Side-chain substitutions in a minibinder for a Rho-binding antiterminator

The target, a Rho-binding antiterminator from Chitinophaga or possibly one domain of it, had this sequence: MNNSKITYTPIDCNYYDRLEAWATGQILCHIIFKSTPLQGDLSTYDGYIKNLFTINGEEFMELDNGRHLRLDQLVSVNGIALVQNQCKI

The starting design was a minibinder of 74 residues: NPAIYKYFYLLEQLLIEMIKALNAGDKKSLKFYINKFKQVSQFMRLKFSEEYKKLKPEYKKLIKKKKEIVKLVQ

A model of the two together, with the target as the first chain:
């Protein structure tokens, strides 16, 4: 059994809206992310968010180079740090 | 799945309440309904991932209306 590890906790819904605006507006993004959710080495990417999508309760972004990131891998986008979800029902 | 349609109805009701609050100049209620809309939207994306994918065009119409209302609050 591979230990796929970290249960996804949704990111803040206001942050999600910001990502969606950047994707829709075709805004160049400087993305800092961890190689695994919540842990791992930092990496950077400069490019565009092509799509946001959800599979089995986990939220992802597709980058314009074809890479997918689970949204809890994010550290910051365009200098705005990920924040704890304040939208729980 | 019929459950997702009641959440679409809820989103529509939230838009109606936003418009009422906007017309009344009630900024506190307006902020409350905008946040509720965002919370329900997140819940729908997570709970009904496959239905959401199919109904995304309809969802985008509601999101566009919400964004227009939010812009008027600025």
């Amino acid at each position: 059994m591979n230990n796929s590890k970290i249960t996804y906790t949704p990111i803040d819904c206001n942050y999600y809206d910001r990502l969606e605006a950047w994707a829709t507006g075709q805004i160049l993004c400087h993305i800092i992310f961890k190689s695994t959710p919540l842990q791992g080495d930092l990496s950077t990417y400069d490019g565009y968010i092509k799509n946001l999508f959800t599979i089995n309760g986990e939220e992802f972004m597709e980058l314009d180079n074809g890479r997918h990131l689970r949204l809890d891998q994010l550290v910051s986008v365009n200098g705005i740090a990920l924040v704890q979800n304040q939208c729980k029902i | 799945n019929p459950a997702i349609y009641k959440y679409f109805y809820l989103l529509e009701q939230l838009l109606i309440e936003m418009i009422k609050a906007l017309n009344a100049g009630d900024k506190k209620s307006l902020k409350f309904y905008i946040n509720k809309f965002k919370q329900v939207s997140q819940f729908m994306r997570l709970k009904f991932s496959e239905e959401y994918k199919k109904l995304k065009p309809e969802y985008k119409k509601l999101i566009k209306k919400k964004k227009e209302i939010v812009k008027l609050v600025q």

The site included a target helix bearing Cys13, Asn14, Tyr16, Asp17, Glu20 and Ala21. Strand residues Asn51 to Ile55 and Glu59 also formed part of it, as did loops around Pro10, Gly57 and Asn85 to Lys88. None of these binders was made or assayed; their structures and binding outcomes are all predictions. Each variant was built from the best design so far, called the incumbent, and compared with it. The first incumbent was the starting design, which could not be placed on the target with confidence.

1. With Q42H and S49P, the variant scored below the starting design. Neither molecule had a reliable pose, so contacts could not explain the difference. Proline lacks a backbone amide hydrogen and may have disturbed the beginning of binder helix 3, but its effect could not be separated from that of the histidine in helix 2.

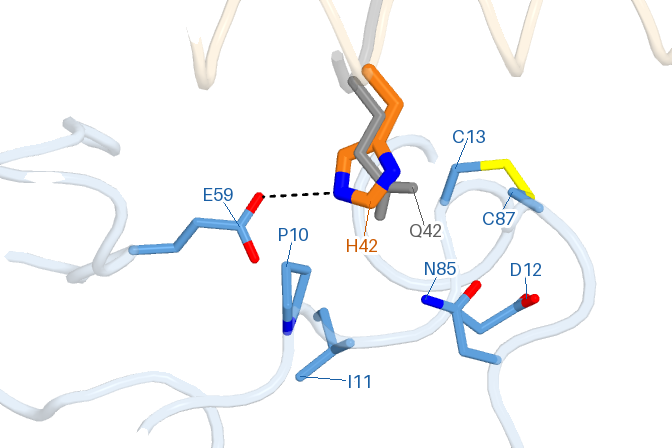
Q42H is shown near target Pro10, Cys13 and Asn85, with the old side chain gray, the new one orange and target residues blue. In every panel, a dashed line is a polar contact in that particular model; a bond that most other predictions lack is treated as absent in the text.

2. The combination N35Q, Q42R, K53Q and K66R scored far above the starting design and became the incumbent. A defined pose emerged. In binder helix 2, Arg42 hydrogen-bonded to target Asn85 and the backbone of Pro10 and Ile11 while resting against Cys13, whereas Gln35 only grazed the surface. In helix 3, Gln53 lay against target Phe53 and bonded to the backbone of Thr54, and Arg66 formed a salt bridge with target Asp17. Arginine's several hydrogen-bond donors plausibly suited these carbonyl and carboxylate groups, although no single substitution could take the credit.

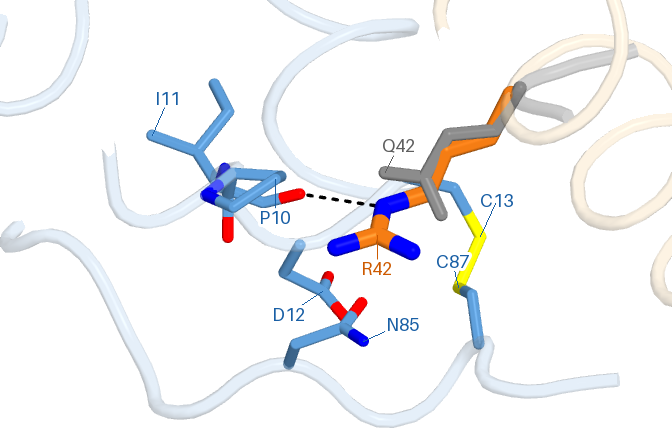
Q42R is shown with target Pro10, Ile11, Cys13 and Asn85.

3. Q35T and Q53L together scored below the incumbent. Leucine could not replace the hydrogen bond from binder Gln53 to the target strand and made no lasting contact, while Thr35 just reached target Asp17. The pose shifted, with binder Gln39 taking over from Lys38 at target Cys13 and Asn14. Losing a polar anchor on the strand may have allowed this movement.

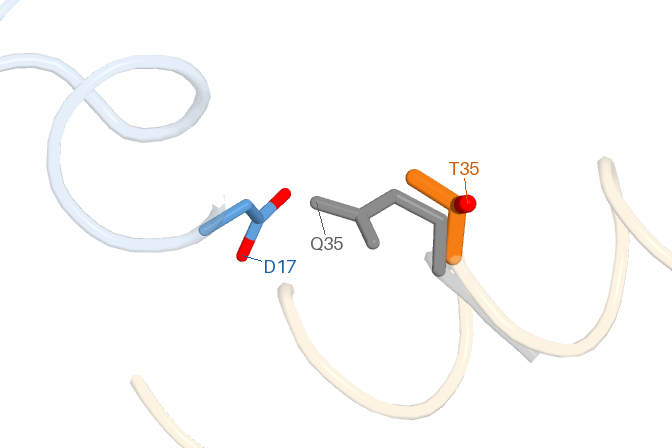
Q35T is shown beside target Asp17, with the two binders superimposed.

4. The variant carrying K38N and R45W scored far below the incumbent. Binder Lys38 had lain across target Cys13, Asn14 and Asp17, and Arg45 had rested on target Tyr16 while pairing with Glu59. No dependable pose remained after the substitutions. Both removed positive charge from helix 2 near target carboxylates, a likely cost on this acidic surface.

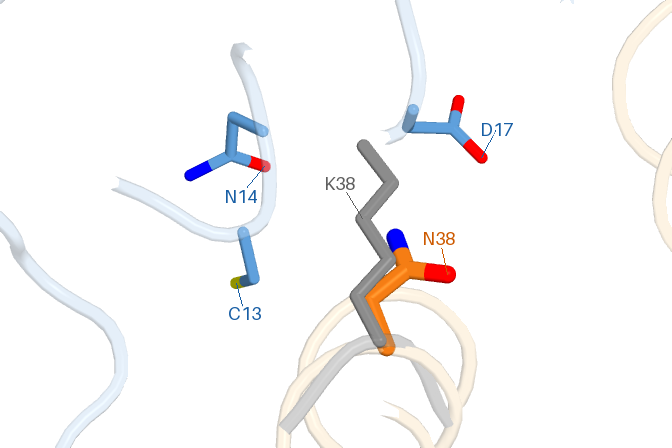
K38N is overlaid on the incumbent's pose beside target Cys13, Asn14 and Asp17.

5. P2L with K67R scored above the incumbent, and both were carried forward. In binder helix 3, Lys67 had only brushed target Ala21; Arg67 settled against it and formed salt bridges with Asp17 and Glu20. Binder Arg42 also gained packing against target Asn85. Loop position 2 had no persistent contact before or after, so the likelier contributor was Arg67, whose broad guanidinium group can span neighboring carboxylates.

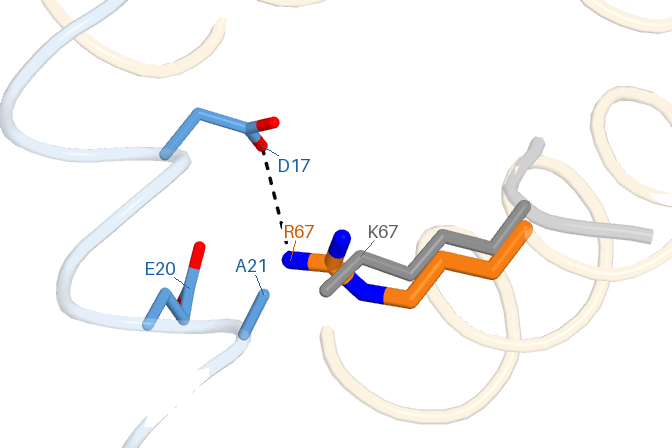
K67R is shown with target Asp17, Glu20 and Ala21.

6. A variant combining R42Q, S49G, L55N and K56E scored far below the new incumbent. Binder Gln42 retained target Ile11 and Cys13 but lost Pro10 and Asn85. In helix 3, Ser49 had fitted against target Thr54 and Ile55 and bonded to the Gly57 backbone, while Lys56 had bonded to target Asn51 and the Leu52 backbone. Neither replacement offered a side-chain donor, and neither held a contact. Binder position 55 stayed off the interface, so the losses at the other positions were the more plausible causes.

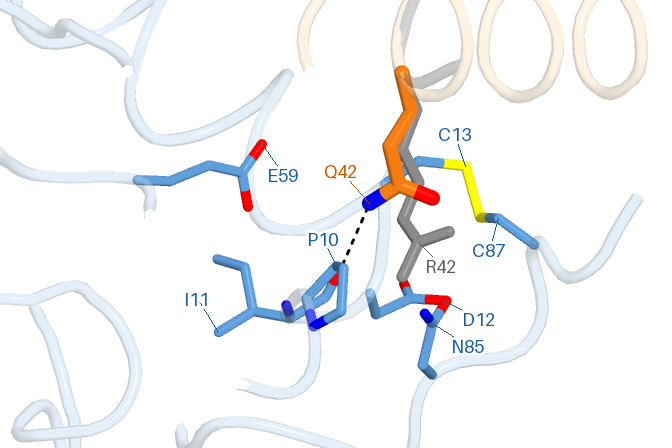
R42Q is shown among target Pro10, Ile11, Cys13 and Asn85.

7. Substituting Q35E and K38H in helix 2 gave a variant that scored far below the incumbent. Its placement was uncertain. Binder Lys38 had supplied a hydrogen bond to target Asn14 and a salt bridge to Asp17, which the shorter, mostly neutral histidine would struggle to reproduce. Glu35 replaced a marginal contact and added negative charge near the same acidic region.

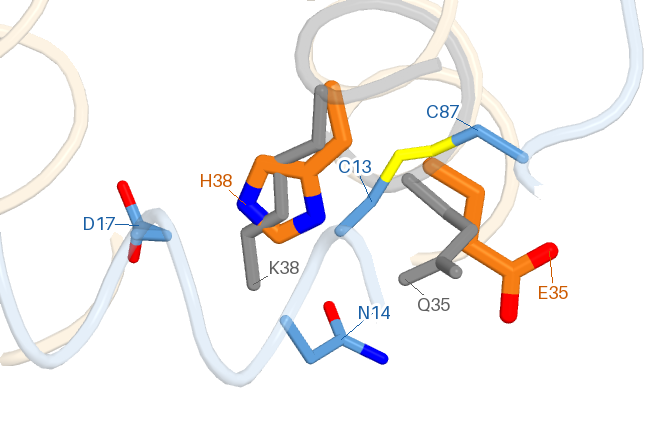
K38H and Q35E are shown with target Cys13, Asn14, Asp17 and Cys87.

8. K38T, S49H, Y59H and R67D jointly scored far below the incumbent. The model found no convincing pose. Binder Lys38 and Arg67 had both paired with target Asp17, and aspartate at 67 probably turned attraction into repulsion. Histidine may also have crowded the space that binder Ser49 had occupied against the target strand; Tyr59 had made only slight contact with target Glu20.

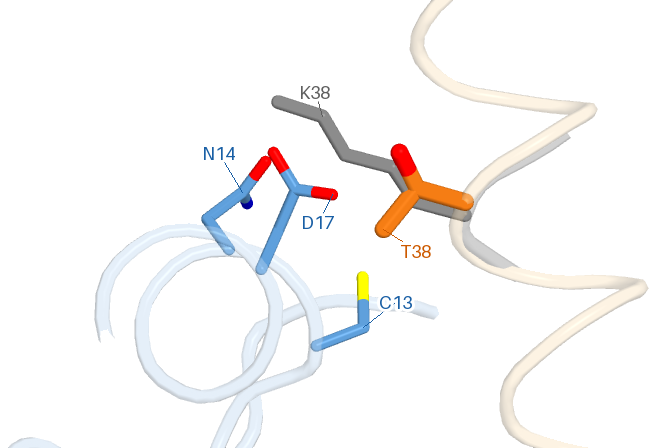
K38T is overlaid on the incumbent's pose near target Cys13, Asn14 and Asp17.

9. With V40I, F48Y, Q53L and R67K, the design scored far below the incumbent. Binder Lys67 hydrogen-bonded to target Thr24 in place of the salt bridges to Asp17 and Glu20, so conserving the charge did not conserve the interactions. Binder Leu53 again lost hold of the strand. Binder positions 40 and 48 had no stable target contacts, although effects on the fold remained possible.

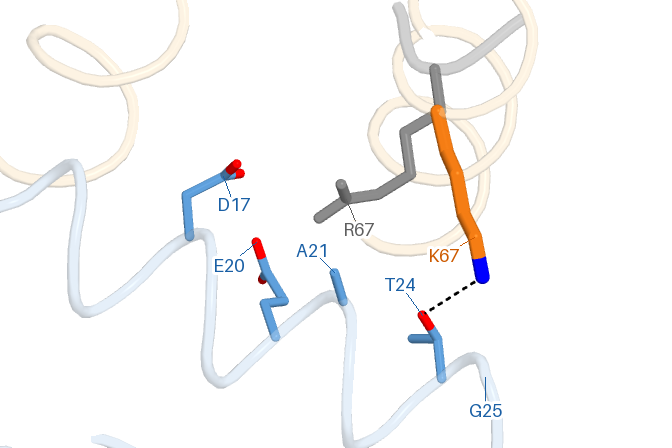
R67K is shown with target Asp17, Glu20, Ala21 and Thr24.

10. The pair K38Q and R42M scored far below the incumbent. Binder Gln38 preserved the packing and hydrogen-bonded to target Asn14 and Asp17, but could form no salt bridge. Met42 lay against target Pro10, Cys13, Asn85 and Ile89 without hydrogen bonds. Elsewhere, binder Gln39 lost its packing on target Cys87, and Gln53 its bond to target Thr54. Covering the surface apparently did not compensate for the missing charged and polar interactions.

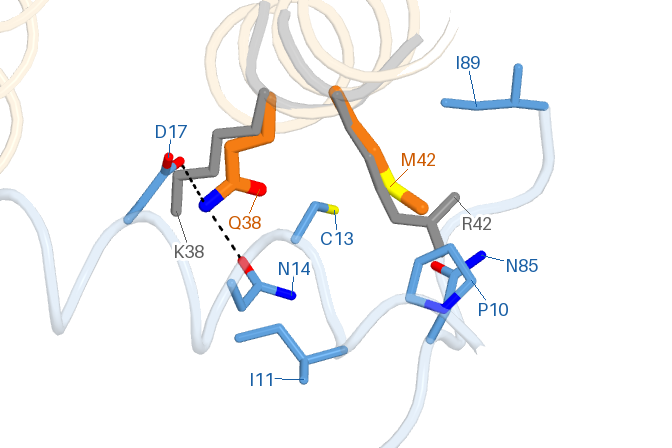
R42M and K38Q are shown with target Pro10, Cys13, Asn14, Asp17 and Asn85.

11. The set K38L, F43I, R45W and R67M scored far below the incumbent. It yielded no trustworthy pose. Hydrophobic side chains replaced basic ones that had paired with target Asp17, Glu20 and Glu59. Since binder Phe43 had scarcely reached target Ile89, the loss of complementary charge was the likelier explanation.

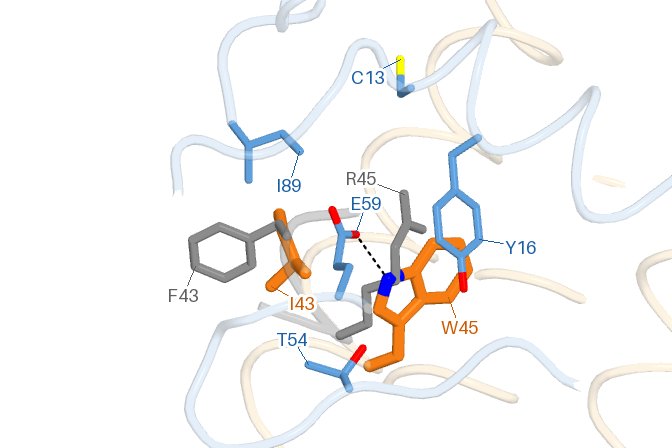
R45W and F43I are shown near target Tyr16, Glu59 and Ile89.

12. When R42N was combined with R45K, the variant scored far below the incumbent. It could not be positioned reliably. Asparagine was probably too short to reach the target backbone at Pro10 and Ile11. Lysine kept the charge at binder position 45 but lacked the flat guanidinium group, which may have helped arginine engage target Tyr16 and Glu59 together.

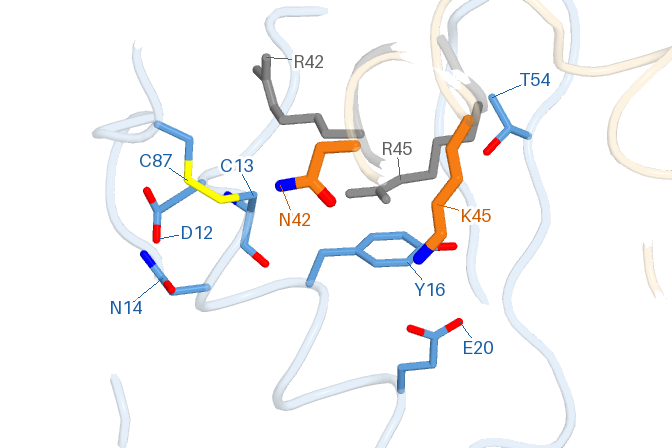
R42N and R45K are overlaid on the incumbent's pose near target Cys13, Tyr16 and Thr54.

13. Q35H, R45W, Q53V and Y59K produced a variant that scored far below the incumbent. No clear pose was predicted. Binder positions 35 and 59 had been peripheral, but tryptophan could not replace the salt bridge to target Glu59, nor valine the hydrogen bond to target Thr54. The attachments of both binder helices may therefore have suffered at once.

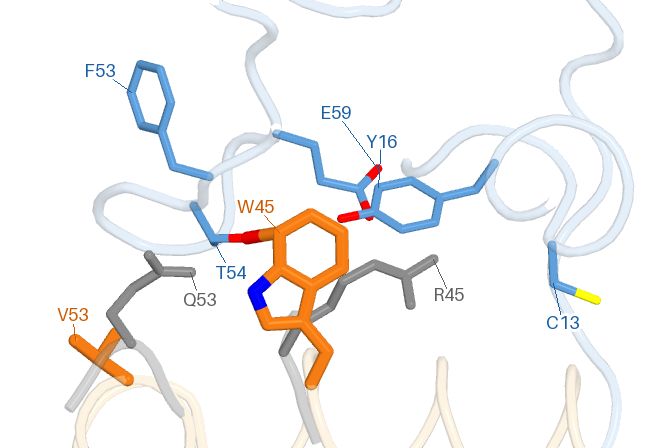
R45W and Q53V are shown with target Tyr16, Phe53, Thr54 and Glu59.

14. The variant with R45D, L46K, Q53M and Y59E scored far below the incumbent. It adopted a different pose, in which none of the new side chains maintained a target contact. Binder Leu46 had nestled against target Pro10, Gly57 and Glu59. Besides giving up that packing, the variant put acids at positions that had faced target Glu59 and Glu20, probably disfavoring the earlier arrangement.

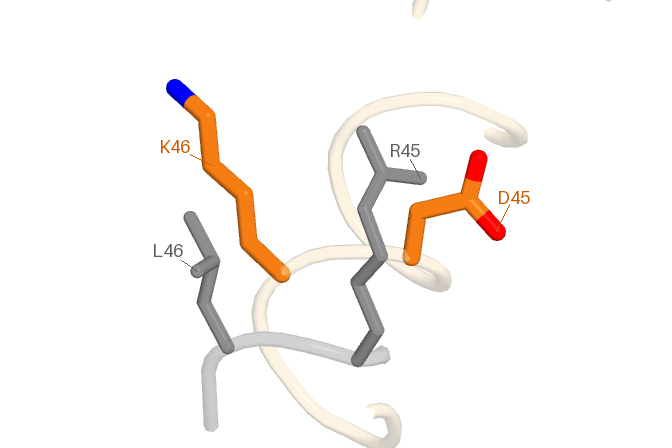
L46K and R45D are shown with the two binders superimposed.

15. Together, K38N, Q39L, F43I and R66Y scored far below the incumbent. Binder positions 38 and 66 lost their salt bridges to target Asp17, although Asn38 hydrogen-bonded to it. Binder Gln39 had contacted target Cys87 and the Lys88 backbone, whereas Leu39 merely skimmed Cys13, and Ile43 held no contact. The pose shifted, taking binder Arg42 toward target Tyr16 and Glu59. This suggested that charge pairing around Asp17 helped keep the binder in register.

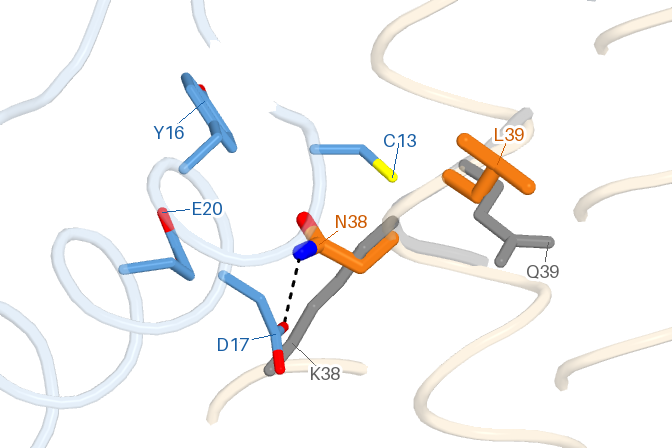
K38N and Q39L are shown near target Cys13, Tyr16, Asp17 and Glu20, with the binders superimposed.

16. A design bearing R42Q, S49G, K56E and V70E scored far below the incumbent. As in variant 6, binder Gln42 kept target Ile11 and Cys13, while positions 49 and 56 largely released the strand. Binder Glu70 also brought a like charge close to target Asp17. Binder Lys38 lost its packing on that aspartate, and a new bond from Arg67 to its backbone was evidently insufficient compensation.

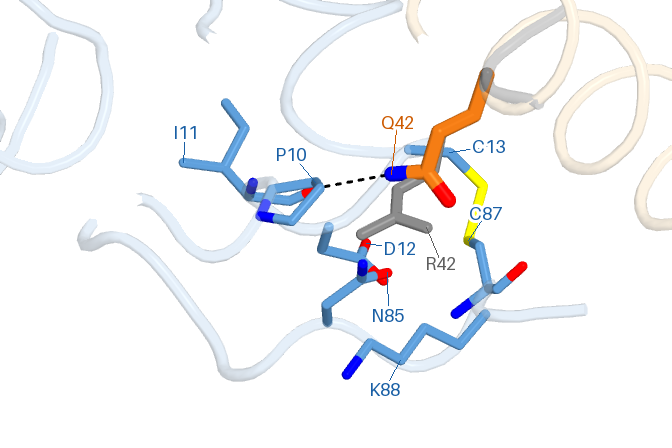
R42Q is shown beside target Ile11, Cys13, Asn85 and Cys87.

17. R45K paired with R66P scored far below the incumbent. Binder Lys45 left target Tyr16 and Glu59 for a glancing contact with Thr54. Pro66 removed a salt bridge to target Asp17 and may have distorted helix 3. In the shifted pose, binder Gln35 bonded to target Asn14 and Arg42 reached Tyr16 and Glu59, but binder Lys38 lost much of its contact with the target helix.

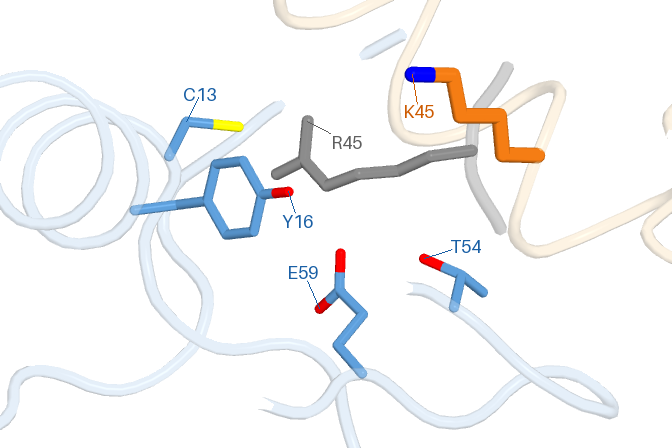
R45K is shown with target Cys13, Tyr16, Thr54 and Glu59.

18. With Y59V and R67K, the variant scored below the incumbent. Binder Val59 lost a light contact with target Glu20, and Lys67 only brushed target Asp17 and Ala21, forming no salt bridge. This agreed with variants 5 and 9 in suggesting a preference for arginine at 67, although none changed that position alone.

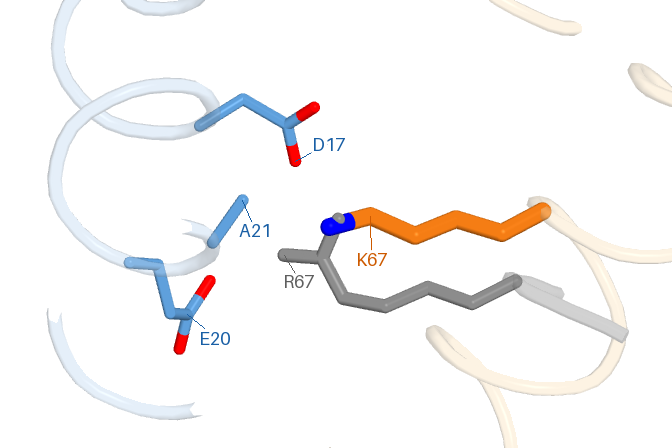
R67K is shown beside target Asp17, Glu20 and Ala21.

19. The combination K31N, R42Q, L55N and I63V scored above the incumbent and replaced it. Binder Gln42 gave up target Pro10 but retained Ile11, Cys13 and, unlike in variants 6 and 16, the hydrogen bond to Asn85. Binder positions 31 and 55 remained off the interface. The smaller Val63 drew back from target Glu20 while binder Tyr59 gained a hydrogen bond to it, perhaps using the freed space, and Arg45 added packing on target Thr54. The source of the gain was not isolated. However, glutamine was tolerated at 42 here, making S49G and K56E the stronger suspects in those earlier variants.

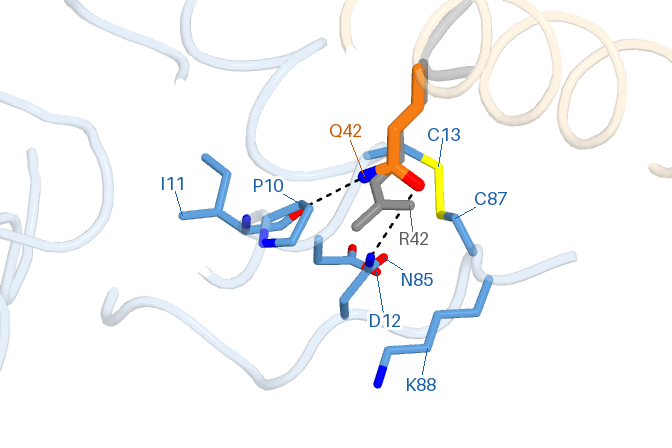
R42Q is shown with target Pro10, Ile11, Cys13 and Asn85.

Variant 19 was the best design overall, scoring far above the start with a confidently predicted interface. It carried P2L, K31N, N35Q, K53Q, L55N, I63V, K66R and K67R, while position 42 had returned to its original glutamine.

Its sequence was: NLAIYKYFYLLEQLLIEMIKALNAGDKKSLNFYIQKFKQVSQFMRLKFSEEYQKNKPEYKKLVKKRREIVKLVQ

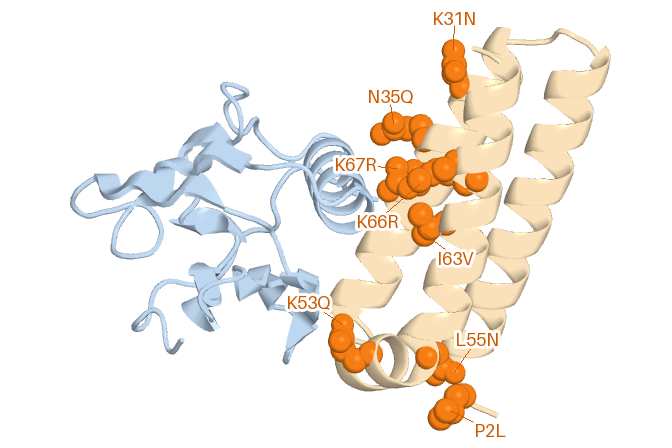
The final complex is shown with the target pale blue, the binder pale orange and side chains that differ from the start as orange spheres.

Against this target, the predictions favored long, basic binder side chains facing the acids: Lys38 and Arg66 at target Asp17, Arg67 at Asp17 and Glu20, and Arg45 at Glu59 and the ring of Tyr16. Arginine appeared preferable to lysine at 45 and 67. They also favored hydrogen-bond donors facing exposed target backbone, with binder Ser49, Gln53 and Lys56 along the target stretch from Asn51 to Gly57, and glutamine or arginine at 42 reaching target Ile11. Binder Leu46 supplied packing near target Pro10, Gln39 lay against target Cys87, and Tyr59 offered a hydroxyl to target Glu20.

Because substitutions always came in groups, these preferences remained inferences. The predictions favored avoiding acidic residues opposite the target's carboxylates, neutral or hydrophobic replacements for the salt-bridging residues, side chains unable to bond to the target strand, and proline in the contacting helices.